# Designing a minibinder against ribonuclease P subunit p20

The site on ribonuclease P protein subunit p20 from Spirurina poses a mixed chemical problem: a helix and neighbouring strands present hydrophobic side chains among polar groups and arginines. A binder, here 65 residues in two helices, has to cover the greasy parts without stranding the polar ones. All structures and binding effects here are model predictions, and experiments might disagree.

Target sequence: MSAAAARTTVHIDEVEYELKKRLPPKFPKTKNDIYITRNTSLEGQKARIQKLLDEKFDEVVLHGLGAAVSRTINLALQLQRRLADTVKLDVRTSSVMVTDDLFPLYDEVDFATRNRSISAVHILISRRTHP

Starting binder: SSSSAAIEEFLELSENFGKELAEYLAEIARSASGEDSEEAEEEVERATDLYDEVLRKKLKEILSQ

Predicted starting complex, target first:
Amino acid sequence: MSAAAARTTVHIDEVEYELKKRLPPKFPKTKNDIYITRNTSLEGQKARIQKLLDEKFDEVVLHGLGAAVSRTINLALQLQRRLADTVKLDVRTSSVMVTDDLFPLYDEVDFATRNRSISAVHILISRRTHP
Amino acid sequence: SSSSAAIEEFLELSENFGKELAEYLAEIARSASGEDSEEAEEEVERATDLYDEVLRKKLKEILSQ
């Protein structure tokens, strides 16, 4: 029951529509930007991120949108626990516009769309620099 | 018409609570240390579950009008 509440499909039993979420727009991506979904394996991503920080990059950015926000934060916390004071986190939030499709449940009702914003989190994980 | 209004109310509520939840969770992450990270994870899950429960209850109320 701890799964994220905002899924790709929301049924509203007593209304004329079935609401289906479109996928959010994709953001520009570099080698050290990692987009987390609600289905992302946290153990796999911990290993990947630790390797990136150990071998290739001084920093990595995690991105989680909507339902993935809490999972993204938990991944960062698990990494901080493993890496302790060798890394620091810089956590920021943003709003992302998404579009929902409203599929009619009845023939008398027309298809509709609507826009809304969702929250996103962006977590910069970087190696600490000593003087 | 009335169904559209109920959908609008729910989505607006979800946007507002989602923003507040994301800011709360971000602050938990900013405040956490390595020793506190397990407790921070538990609070993230608790707050997310509570947020989900509040939205589900509110949706029920809106649709029951």

Each round makes replacements in the binder and compares the result with the incumbent, the best design so far.

## Round 1: V44F

Binder V44, in the second helix, rests against target S70 and N74. With phenylalanine there, the design is far less likely to bind, by the model. No reliable pose emerges, perhaps because the ring is too large for the gap between helices.

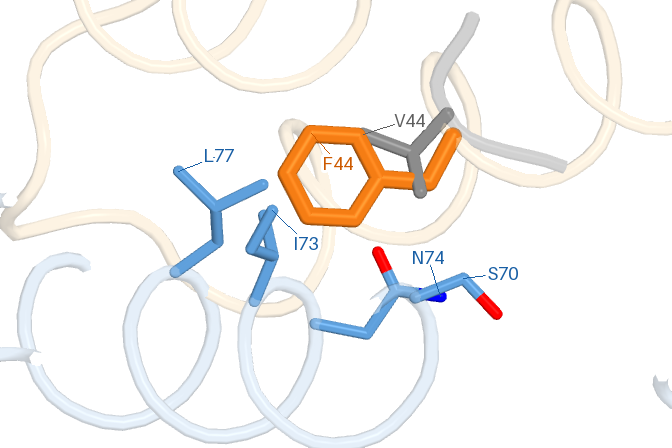
V44F laid onto the earlier pose near target S70, I73, N74 and L77, with the old side chain gray, the new one orange and target residues blue. The close-ups each come from a single predicted structure, whose polar contacts are dashed; the discussion ignores those that don't recur across predictions.

## Round 2: A22T

In the first helix, A22 only grazes target V69, T93 and S119. Threonine is predicted to be advantageous and joins the incumbent. The pose shifts and T22 packs against all three, its branched side chain probably filling space at this partly polar spot.

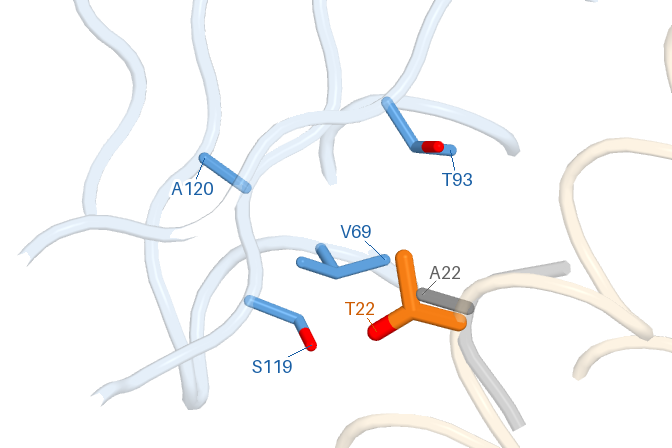
A22T with target V69, T93, S119 and A120.

## Round 3: E15Q, R30N, V44T

Binder E15 and R30 hydrogen-bond to the target backbone at S117 and V91, while V44 meets S70 and N74. Computed binding goes down sharply when all three are replaced. With no trustworthy pose to inspect, the loss cannot be assigned to any one replacement.

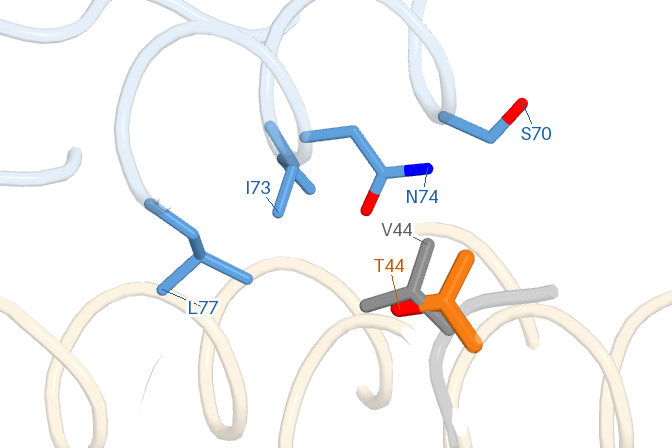
V44T laid onto the earlier pose near target S70, I73, N74 and L77.

## Round 4: S3L

Near the binder's amino terminus, S3 brushes target Y17. Leucine is predicted to be tolerated, and the incumbent stays. L3 packs against target V15, a contact apparently too peripheral to matter.

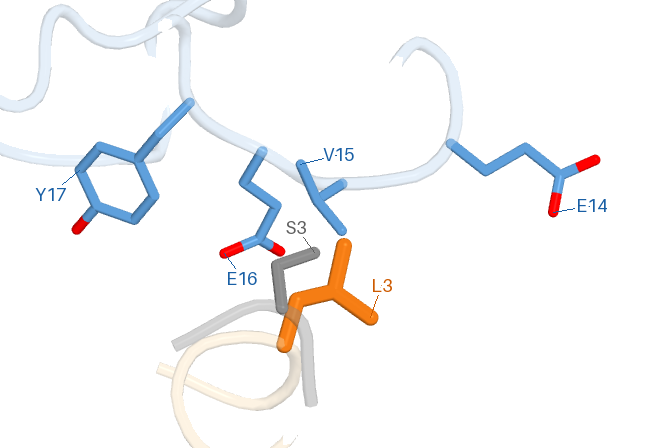
S3L with target E14, V15, E16 and Y17.

## Round 5: A29L, G34A

A29, late in the first helix, just reaches target I73, L77, L89 and V91; loop residue G34 skims Q80 and R81. The double replacement is superior by the score and becomes the incumbent. In a shifted pose, L29 nestles among target I73, A76, L77, L89, V91 and I123, and A34 meets A84. Filling that hydrophobic pocket is a plausible cause, although the round does not separate the two replacements.

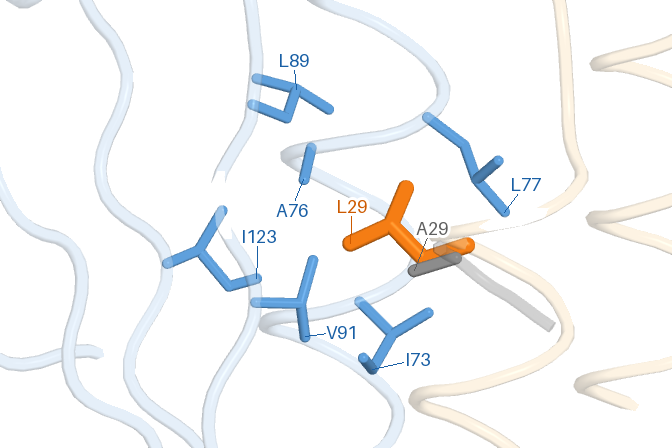
A29L with target I73, A76, L77, L89, V91 and I123.

## Round 6: E38R, E41P

Early in the second helix, E38 lies against target R81, and E41 forms a salt bridge with it while touching L77 and Q78. The variant is far inferior by the score. R38 hardly reaches R81, P41 keeps only L77, and binder S37 loses its hydrogen bond to R81. Charge repulsion and a proline-distorted helix could both contribute.

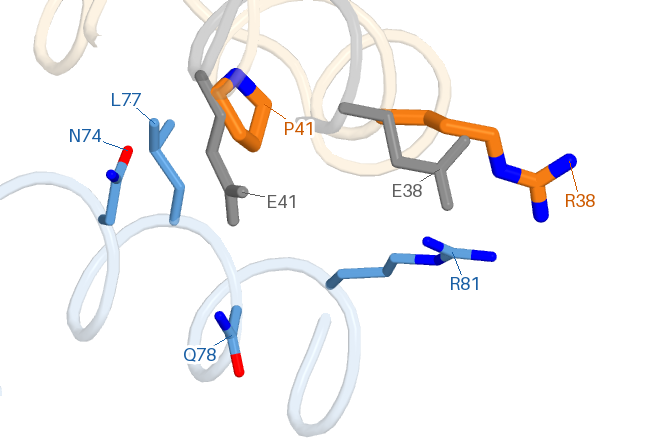
E41P and E38R with target N74, L77, Q78 and R81.

## Round 7: E39A

E39, in the second helix, has no lasting target contact. Alanine leaves computed binding about level and is not kept. It too stays clear of the target, though binder S3 now touches target V15.

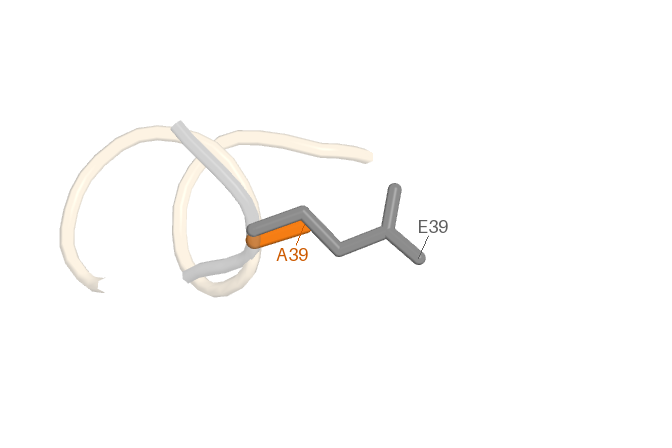
E39A, with no target residue close enough to draw.

## Round 8: L25A, A32F

First-helix L25 covers target S70 and I73, and the backbone of loop residue A32 hydrogen-bonds to Q80. The pair is predicted to be severely damaging. A25 scarcely reaches I73, while F32 presses on L77 and Q80 without the hydrogen bond. Binder E41 moves from L77 to N74, so the ring may be crowding the interface.

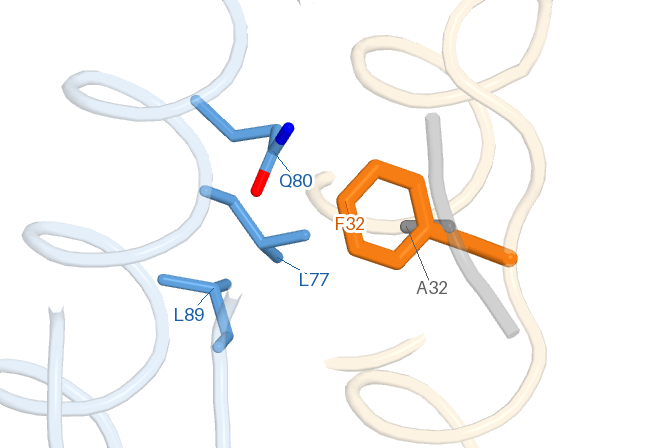
A32F with target L77, Q80 and L89.

## Round 9: L25Y, A40F, T48S

Binder L25 sits on target S70 and I73, A40 on L77, and T48 on S70. Computed binding goes down, and the incumbent stands. Y25 adds target V69, F40 still meets L77, and S48 hydrogen-bonds to S70. These contacts do not explain the loss, though two added rings may fit poorly.

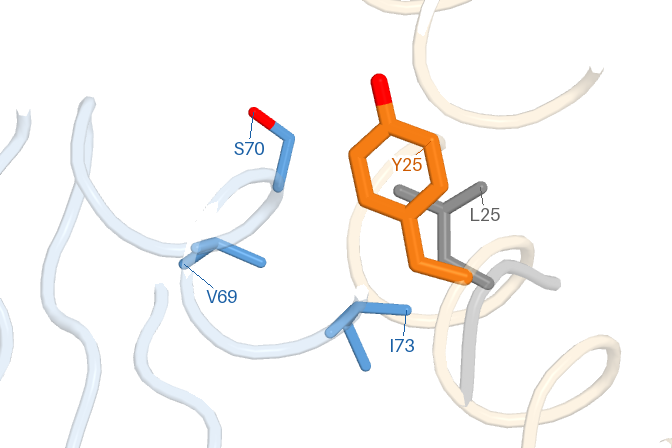
L25Y with target V69, S70 and I73.

## Round 10: G18E, L25A

First-helix G18 lightly touches target S119, and L25 covers S70 and I73. The variant is about as likely to bind, by the model, and is set aside. The pose shifts: E18 hydrogen-bonds to the S119 backbone, binder T48 bonds to S70, and A25 only grazes I73. Since L25A is tolerated here, A32F becomes the likelier culprit in round 8.

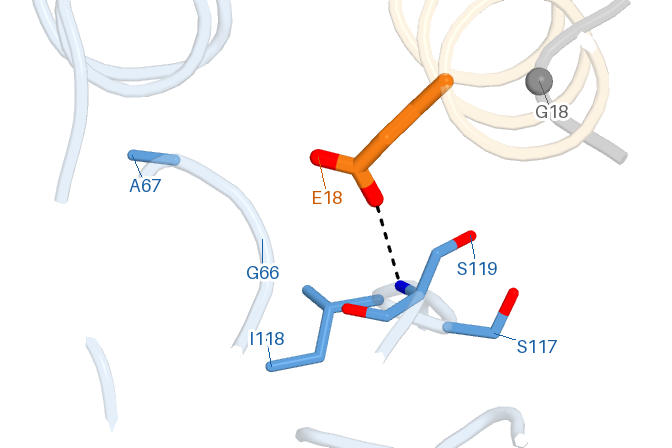
G18E with target G66, A67, S117, I118 and S119.

## Round 11: K19R, L25W

The backbone of binder K19 hydrogen-bonds to target S119, while L25 contacts S70 and I73. This combination is inferior by the score. R19 loses the bond, and W25 spreads onto target V69. As in round 9, a ring at 25 accompanies a loss, possibly by holding the binder away from the target.

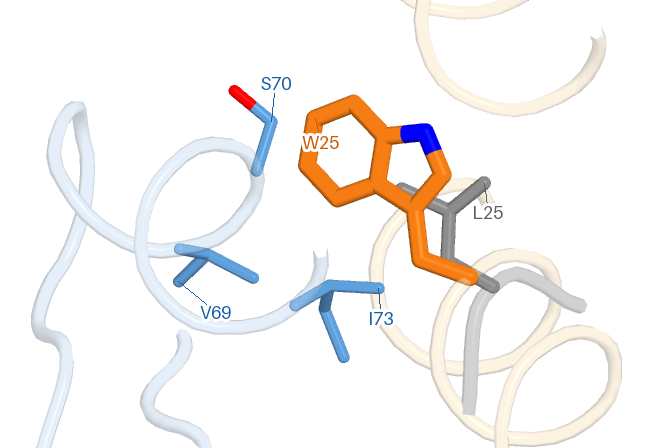
L25W with target V69, S70 and I73.

## Round 12: G18E

G18, with its faint contact to target S119, is now replaced alone. Computed binding holds steady, as does the incumbent. E18 again bonds to the S119 backbone, but binder S37 loses its bond to target R81, which may cancel any benefit.

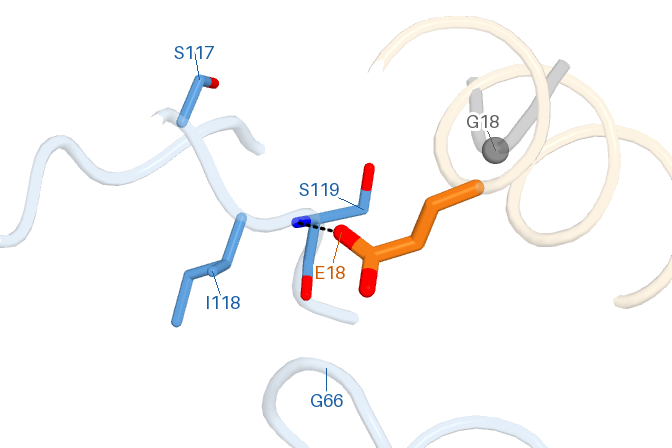
G18E with target G66, S117, I118 and S119.

## Round 13: E38D, T48Q

In the second helix, E38 leans on target R81 and T48 on S70. The pair is predicted to be tolerated and is not adopted. D38 forms a salt bridge with R81 and Q48 hydrogen-bonds to S70. Such bonds may gain little over bonds to water.

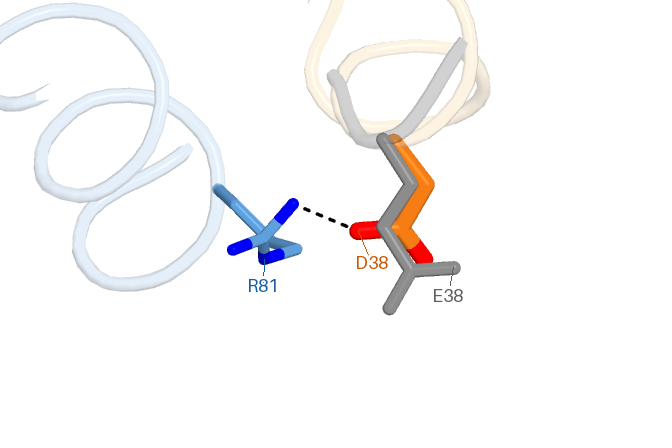
E38D with target R81.

## Round 14: S3L, L11R, E45N

Binder S3 and second-helix E45 have no consistent target contact, and first-helix L11 brushes target R114. The triple replacement is more likely to bind, by the model, and takes over as incumbent. R11 hydrogen-bonds to the target N115 backbone despite the like charge of R114 nearby. N45 bonds to target N74, which binder E41 now also touches in place of L77. L3 stays free, so the new hydrogen bonds are the likelier cause, though neither is isolated.

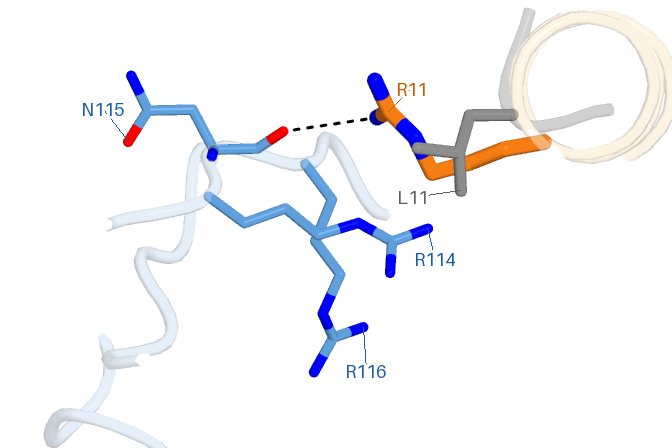
L11R with target R114, N115 and R116.

## Round 15: E23T, A40M

First-helix E23 hydrogen-bonds to target T93, and A40 touches L77. The variant is equivalent by the score, leaving the incumbent in place. T23 loses contact and M40 finds no partner beyond L77, suggesting that the T93 bond is dispensable.

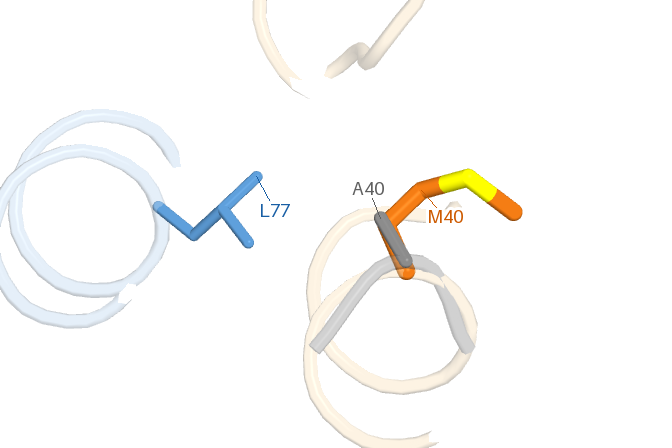
A40M with target L77.

## Round 16: R30S, A34L

Binder R30 bonds to the target V91 backbone, and A34 rests on A84. Computed binding hardly moves, so neither replacement is kept. S30 gives up that bond, and binder A32 loses its bond to Q80. L34 adds packing on Q80 and the binder S37 backbone bonds to R81, possibly compensating.

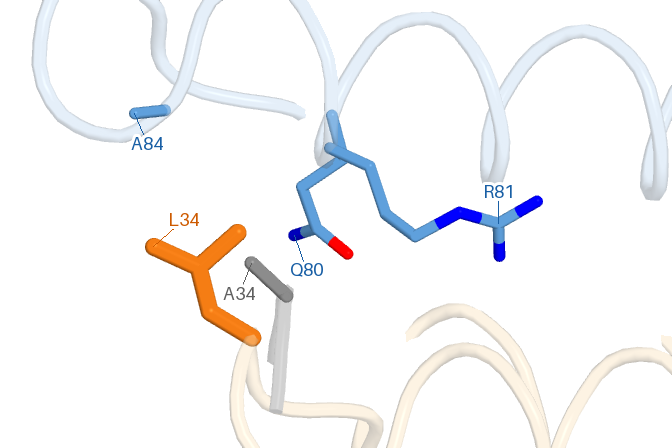
A34L with target Q80, R81 and A84.

## Round 17: L25F, L29K, A34K

Binder L25 covers target S70 and I73, L29 fills the hydrophobic pocket, and A34 meets A84. Replacing all three is predicted to be highly damaging. The binder adopts a different pose in which none of them holds contact. The cost of burying lysine at 29 is a likely reason, though the others may contribute.

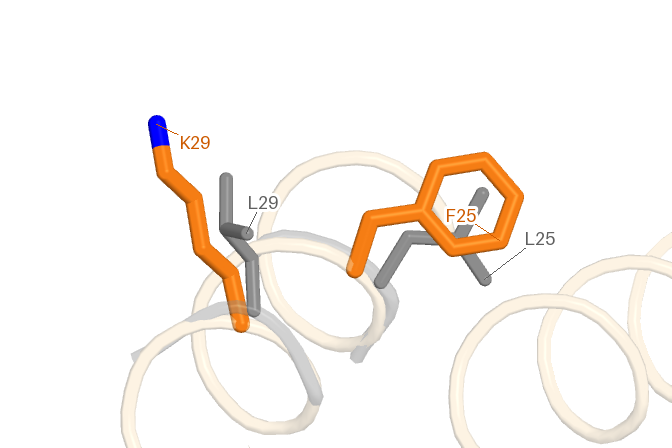
L29K and L25F, with the old binder laid onto the new pose and no target residue close enough to draw.

## Round 18: A34G, E41G

Binder A34 touches target A84, while E41 engages N74, Q78 and R81. Two glycines are predicted to be tolerated, and the incumbent remains. Both barely reach the target, and binder S37 and V44 lose their contacts with R81 and N74, respectively. The E41 salt bridge thus looks optional, and L29 the likelier source of the round 5 gain.

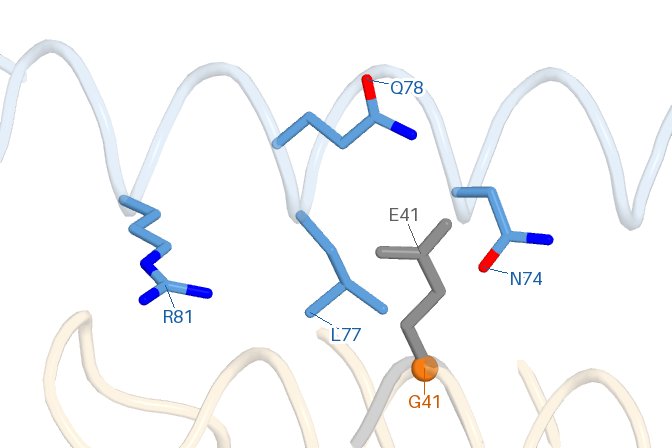
E41G with target N74, L77, Q78 and R81.

## The resulting design

The best design comes from round 14 and carries S3L, L11R, A22T, A29L, G34A and E45N. It is far superior to the start by the score, with a confidently predicted interface.

Final binder: SSLSAAIEEFRELSENFGKELTEYLAEILRSASAEDSEEAEEEVNRATDLYDEVLRKKLKEILSQ

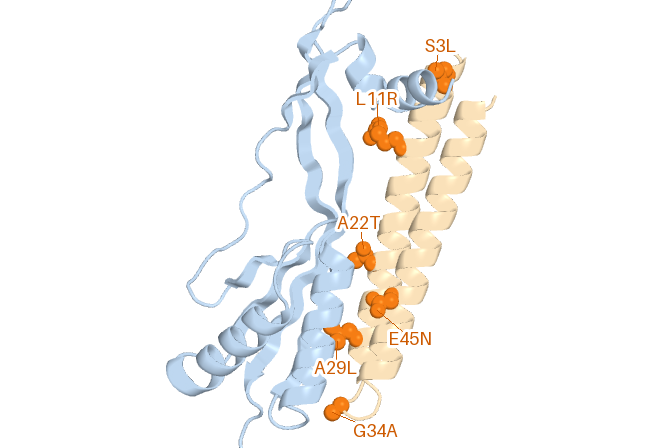
The final complex, with the target pale blue, the binder pale orange and side chains that differ from the start as orange spheres.

## What the target wants

The predictions favor leucine at binder position 29, in the pocket around target I73, L77 and V91, and threonine at 22, against V69, T93 and S119. Compact side chains suit the packing nearby: leucine at 25, alanine at 32 and valine at 44. Around this core, the favored design hydrogen-bonds through R11, E15, the K19 backbone and N45, whereas the bonds from E23, R30 and E41 appear expendable.

The predictions disfavor phenylalanine at 44. From combined replacements, and so less certainly, they also argue against rings at 25 or 32, lysine at 29, and arginine at 38 paired with proline at 41. An extra contact alone is no assurance of better computed binding.